# Nanobody variants against the immunity factor for TNT

Target, the immunity factor for TNT from Mycobacterium: MTERIEVSARLAEWARSGGWGVSKAEDGRAMFWKEGGQLQYLLGRNGDGWFVITHLERSGPEFLVVAAPSMETVERYFFGDFGSSVRWHRRLPDVREPFSREELAPGFSLATRTFDGVENRMALIDSGGAVVAVSGKDVLRGTGRLVRLSVYVSATVDDIVGSFLDPEGKPLFSLR

Starting nanobody (the binder), numbered sequentially along the chain: EVQLVESGGGLVQAGGSLRLSCVASGIISGFTFAAWYRQPPGNERDWVATITSVRTYYADSVKGRFTVSRDNAKNTLYLQMNSLEPEDTATYYCWDVPSQIWGQGTLVTVSS

The two are predicted to dock like this:
Amino acid sequence: MTERIEVSARLAEWARSGGWGVSKAEDGRAMFWKEGGQLQYLLGRNGDGWFVITHLERSGPEFLVVAAPSMETVERYFFGDFGSSVRWHRRLPDVREPFSREELAPGFSLATRTFDGVENRMALIDSGGAVVAVSGKDVLRGTGRLVRLSVYVSATVDDIVGSFLDPEGKPLFSLR
Amino acid sequence: EVQLVESGGGLVQAGGSLRLSCVASGIISGFTFAAWYRQPPGNERDWVATITSVRTYYADSVKGRFTVSRDNAKNTLYLQMNSLEPEDTATYYCWDVPSQIWGQGTLVTVSS
């Protein structure tokens, strides 16, 4: 029996305002899609109960994006990740988001962990030593992704959404 | 139909204080996420402060001198400006994020 994943109504609305379709995949995973389904994010759970976001493009393979032990973290990730799409759709100027290790939110660090049998995954670690999330194989994209996530989990959803709708991306971001 | 109207600007000497008000007419979200911006003469608009449902944020140049607040009963956003400097001279605008609406601006002039 496939366990169903439900995203919040607020996240679904946010994704749609950025031009993303919101659907359920045949296997019960939540799905965000563009370009008639040629571009997809899929959200499901693994055998250990972690929430796992993967990406699928056209005829390519499905790749890990982010995995986290809590739904709250993965929803924060999506609120942040769809923000650029929302600005584009609203014809707002691009914002610059943090991406380098020096820009990690206070109290966070990066490390490597084994996740789902794969060694050397980049991981975001909180001040208590807990793993907040792990990222996919790409070291550059993985680092930037987790740096951005550190900001998103340090903020409220209201602050993330409001910042992406602010003319200059304030207070969390700034114009490129 | 929804409008934001700033008031409270004027001429003040350096070291002085002013309180700006932004009153919303019509139905808005109650300034749950709202900002003050300013445009110095001949310059681009700069972010000043933001108030959200849980926090306030300030540009470095105004931290400790300016305070943003709101009064839901009066549907009003405030900017208290203390220890004013000539560099604070600008037209001040309020911005409501949910409605995506600017106010018309109120001019603040700080003389030395």

All structures and binding changes here are computed predictions, not measurements.

Variant 1. Where T is changed to S at binder position 52, predicted affinity climbs. Both side chains at this CDR2 site hydrogen-bond to D159 on a target helix. Serine keeps the hydroxyl and drops a methyl group, which may ease the fit, though the contacts show no difference. This variant becomes the reference.

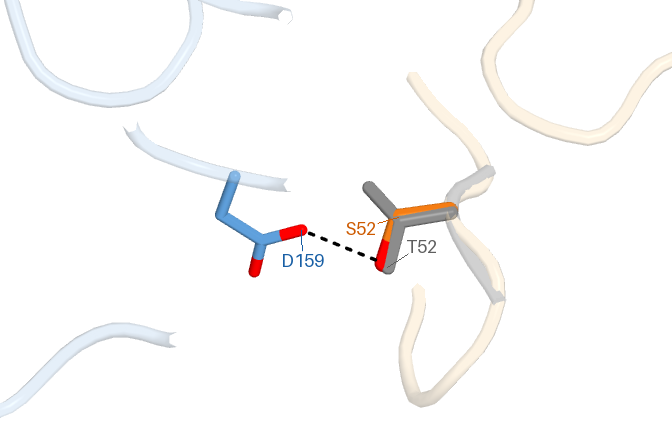
T to S at position 52, with the old side chain in gray, the new one in orange and target D159 in blue. Here and below, any dashes link polar atoms that lie close in one sampled model; the text counts only contacts that most of the models share.

Variant 2. With S to R at position 53, the binder probably binds about as well as the reference. A hydrogen bond from CDR2 to target D158 becomes a salt bridge. The charge pairing may offer little extra once the cost of ordering a long, flexible side chain is paid. The reference keeps S53.

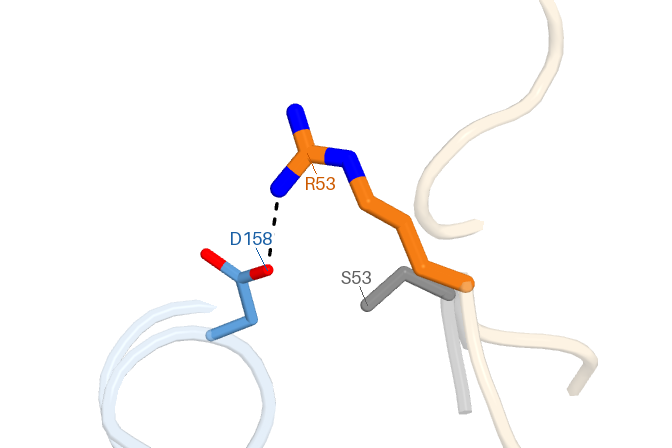
S to R at position 53, beside target D158.

Variant 3. The predicted binding call for F to H at position 33, S to N at 52 and S to V at 53 is a large loss. In the reference, CDR1 residue F33 rests against target D159, G162 and P171, while the two serines hydrogen-bond to D159 and D158. Histidine is more polar than phenylalanine, and valine has no hydrogen-bond donor in its side chain. However, no reliable complex emerges, and the substitutions cannot be judged separately. None is kept.

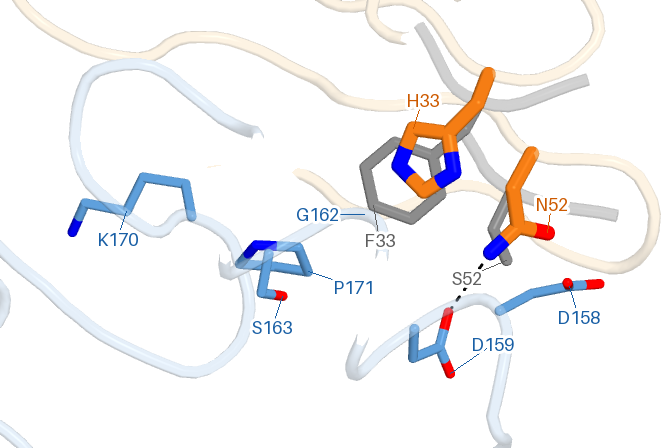
F to H at position 33 and S to N at 52, with target D158, D159, G162 and P171.

Variant 4. For F to Y at position 33, Y to F at 57 and V to L at 97, the computed binding outcome against the reference is a large loss. Y33 retains only target G162 of the three residues that F33 touches. In CDR2, F57 still lies against target D159 and P171 but lacks the hydroxyl that bonded to D159. In CDR3, L97 reaches target G162 as well as L165. Binder W95 gains contact with target L165 and D166, while binder Q100 loses its hydrogen bond to the L165 backbone. Any of these shifts could matter, and the reference stands.

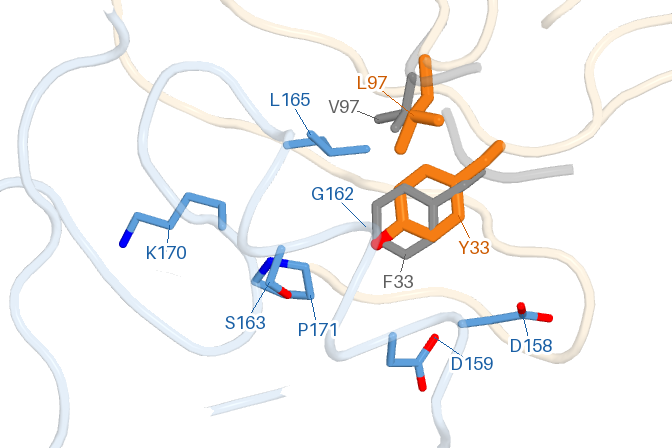
F to Y at position 33 and V to L at 97, with target D159, G162, L165 and P171.

Variant 5. Where A is changed to D at position 35, predicted affinity falls sharply. The alanine, in CDR1, only grazes target D166. The variant has no dependable modelled pose, but a carboxylate here would sit near another negative charge, so repulsion is a plausible cause. A35 stays.

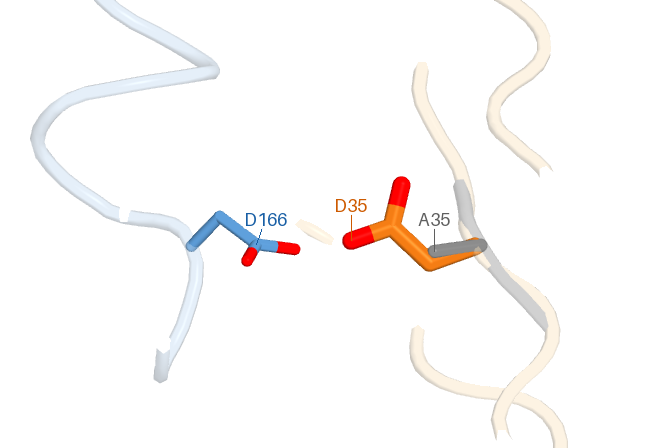
A to D at position 35, overlaid on the earlier design's pose near target D166.

Variant 6. The variant with F to Y at position 33, S to Y at 52 and S to H at 53 is expected to bind far worse. Two small hydrogen-bond donors to target D159 and D158 become rings, and the neighbouring F33 ring gains a hydroxyl. Crowding against the target helix is possible, but the placement of the binder is too uncertain to show it or to single out a substitution. All three are dropped.

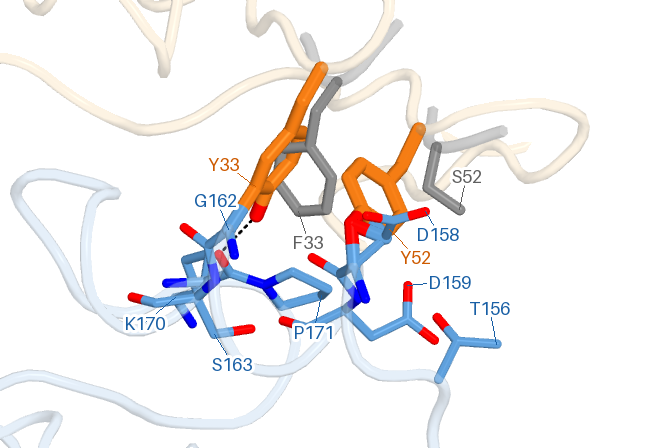
F to Y at position 33 and S to Y at 52, with target D158, D159, G162 and P171.

Variant 7. The predicted binding call for V to A at position 97 is a gain. Valine presses against target L165, whereas alanine hardly reaches it. Meanwhile binder W95 picks up target L165 and D166, and framework residue Y37 picks up target P167. The smaller side chain may let these aromatics settle closer to the target. This variant becomes the reference.

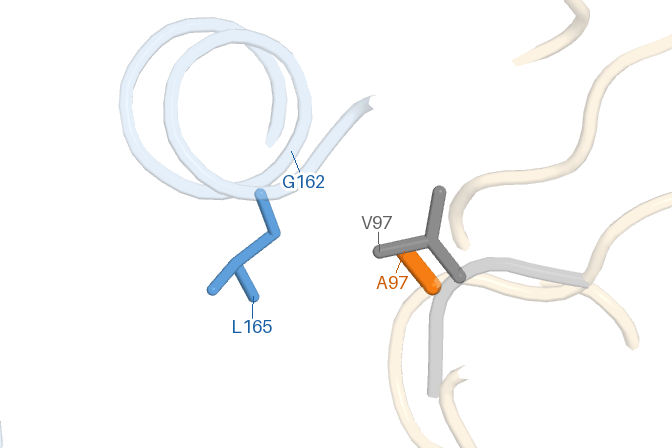
V to A at position 97, with target G162 and L165.

Variant 8. For S to R at position 53, R to H at 55 and Y to F at 57, the modelled binding outcome against the reference is a gain. R53 lies along target D158 and forms a salt bridge with it, despite approaching the positive charge of target R10. R55 only brushes target S154 and D159, whereas H55 hydrogen-bonds to D159. F57 gives up its own bond to D159 but keeps its ring against D159 and P171. Histidine may be taking over the tyrosine's role as donor, though no single substitution can be credited. All three enter the reference.

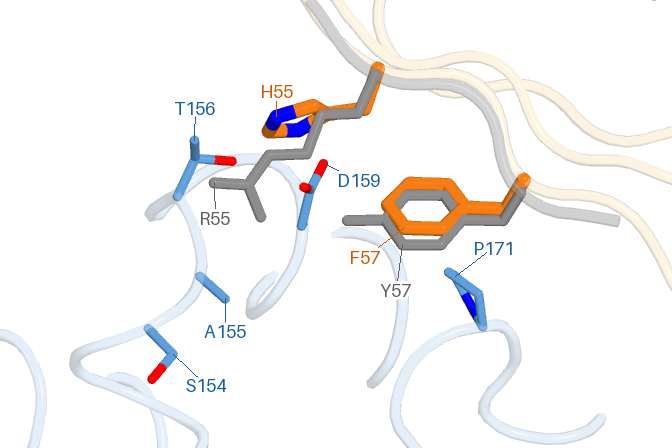
Y to F at position 57 and R to H at 55, with target S154, D159 and P171.

Variant 9. Where F is changed to Y at position 33 alone, predicted affinity drops steeply. The phenylalanine lies against target D159, G162 and P171, and the tyrosine version yields no trustworthy complex. One added hydroxyl is enough, suggesting a snug site with little room for a polar tip. This substitution may also have contributed to the losses in variants 4 and 6. F33 stays.

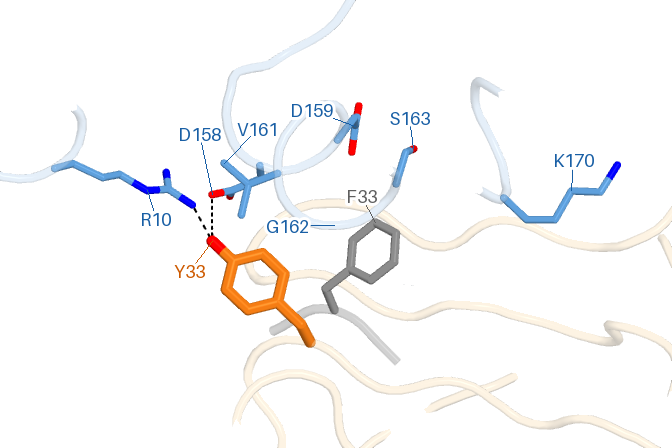
F to Y at position 33, with target D158, D159, G162 and S163.

Variant 10. The variant with W to I at position 95 is predicted to bind worse. This CDR3 tryptophan spans target L165, D166 and P167, while isoleucine reaches only P167. Binder Y37 also loses contact with target P167, and binder R53 no longer packs against target D158, although binder Q100 gains target L92. A compact branched side chain seems unable to replace a broad ring here. W95 stays.

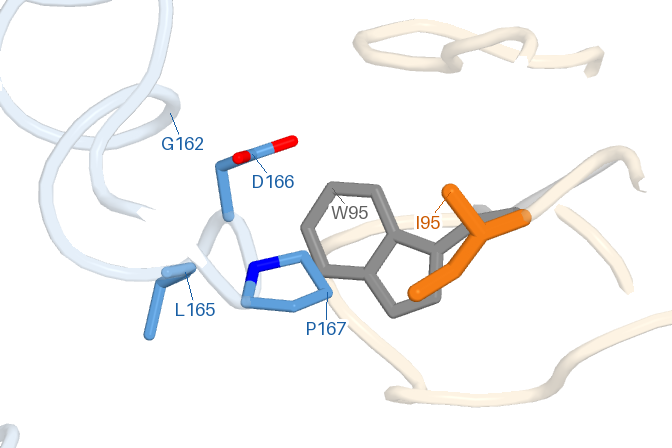
W to I at position 95, with target L165, D166 and P167.

Variant 11. The computed binding call for T to Y at position 50, F to Y at 57 and Q to Y at 100 is a large loss. In the reference, T50 and F57 both touch target P171, and Q100 sits against target L165 and bonds to its backbone. No convincing pose is found for the variant. Earlier references accommodate Y57, so added bulk at 50 or 100 is the likelier cause, though neither is tested alone. The reference is unchanged.

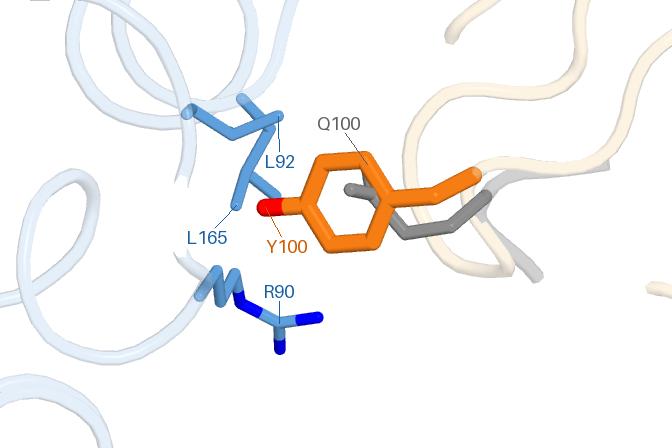
Q to Y at position 100, overlaid on the earlier design's pose near target R90, L92 and L165.

Variant 12. For S to H at position 52, R to Q at 53 and F to Y at 57, the predicted binding outcome against the reference is a large loss. The substitutions replace the serine that bonds to target D159, remove the charge that pairs with target D158, and restore a hydroxyl to the ring on target P171. The resulting complex is too uncertain to interpret. Every variant with a larger residue at 52 fares badly, which hints at limited space, but each carries other changes too. None of the three is kept.

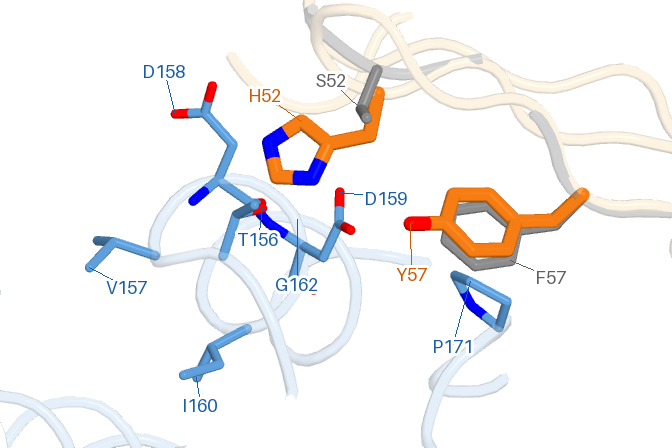
S to H at position 52 and F to Y at 57, overlaid on the earlier design's pose near target D158, D159 and P171.

Variant 13. Where W is changed to Y at position 95, predicted affinity is roughly preserved. Tyrosine keeps the contact with target P167 and trades packing against L165 and D166 for a hydrogen bond to the L165 backbone. Binder Q100 loses its bond to that backbone and bonds to target R90 instead, as does the backbone of binder P98. Binder F33 also gains target S163. These exchanges appear to balance, and the reference keeps W95.

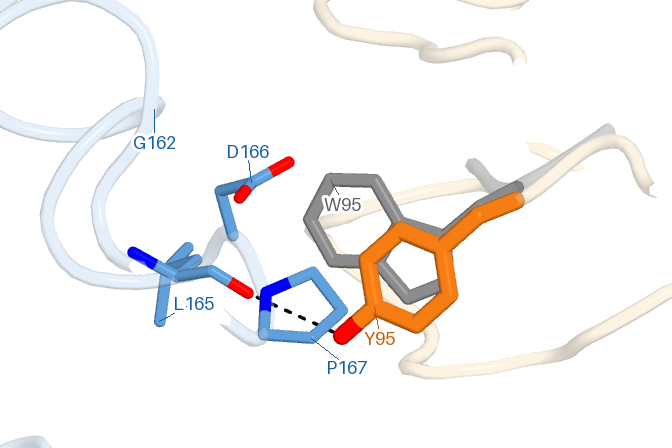
W to Y at position 95, with target L165, D166 and P167.

Variant 14. The variant with F to M at position 33 is expected to bind far worse. Methionine still touches target G162 but loses D159 and P171. It is hydrophobic, yet its flexible chain apparently cannot cover the surface that a flat ring does. F33 stays.

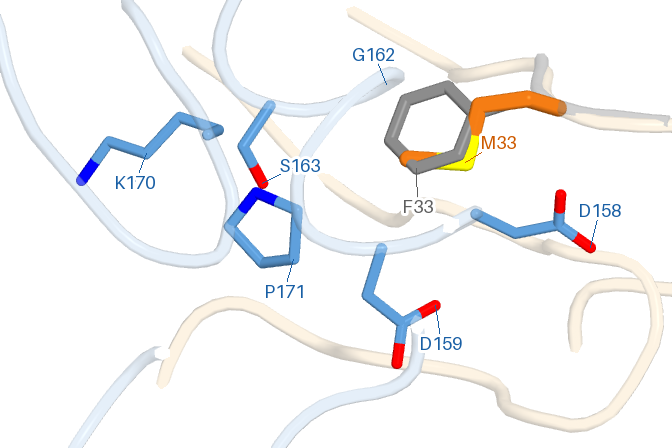
F to M at position 33, with target D159, G162 and P171.

Variant 15. The predicted binding call for F to I at position 33 is a large loss. Isoleucine contacts target D158 and G162 but, like methionine, misses D159 and P171. This again suggests that shape matters here beyond hydrophobicity. F33 stays.

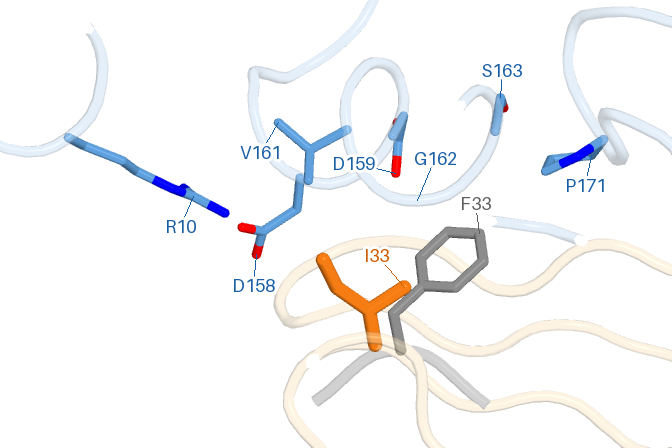
F to I at position 33, with target D158, D159, G162 and P171.

The best design overall is variant 8, which carries T to S at position 52, S to R at 53, R to H at 55, Y to F at 57 and V to A at 97. It has a confidently modelled interface and is predicted to bind far better than the starting nanobody.

Final sequence: EVQLVESGGGLVQAGGSLRLSCVASGIISGFTFAAWYRQPPGNERDWVATISRVHTFYADSVKGRFTVSRDNAKNTLYLQMNSLEPEDTATYYCWDAPSQIWGQGTLVTVSS

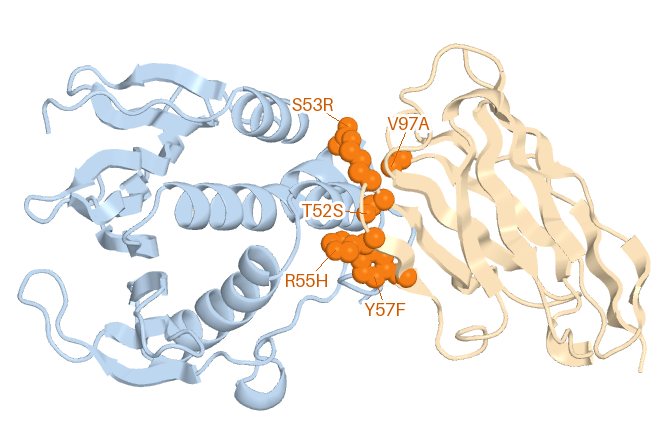
The whole final complex, with the target in pale blue, the binder in pale orange and the side chains that differ from the start as orange spheres.

The predictions favor a binder that offers hydrogen-bond donors to the target's acidic helix and aromatic rings to the surface beside it. Binder position 33 needs phenylalanine against target D159, G162 and P171, since tyrosine, methionine and isoleucine each bring a large predicted loss. In CDR2, serine is preferred to threonine at 52, while serine and arginine at 53 serve target D158 about equally. The set of R53, H55 and F57 is favored as a group.

Around target L165 to P167, the predictions favor tryptophan or tyrosine at binder position 95 and a small alanine at 97. Binder Y37, W47 and W102 cover the target loop from D166 to P171 in the final model, though they are never varied. Aspartate at 35, near target D166, and isoleucine at 95 are best avoided. Larger side chains at 50, 52 and 100 also warrant caution, although that evidence comes only from combined substitutions.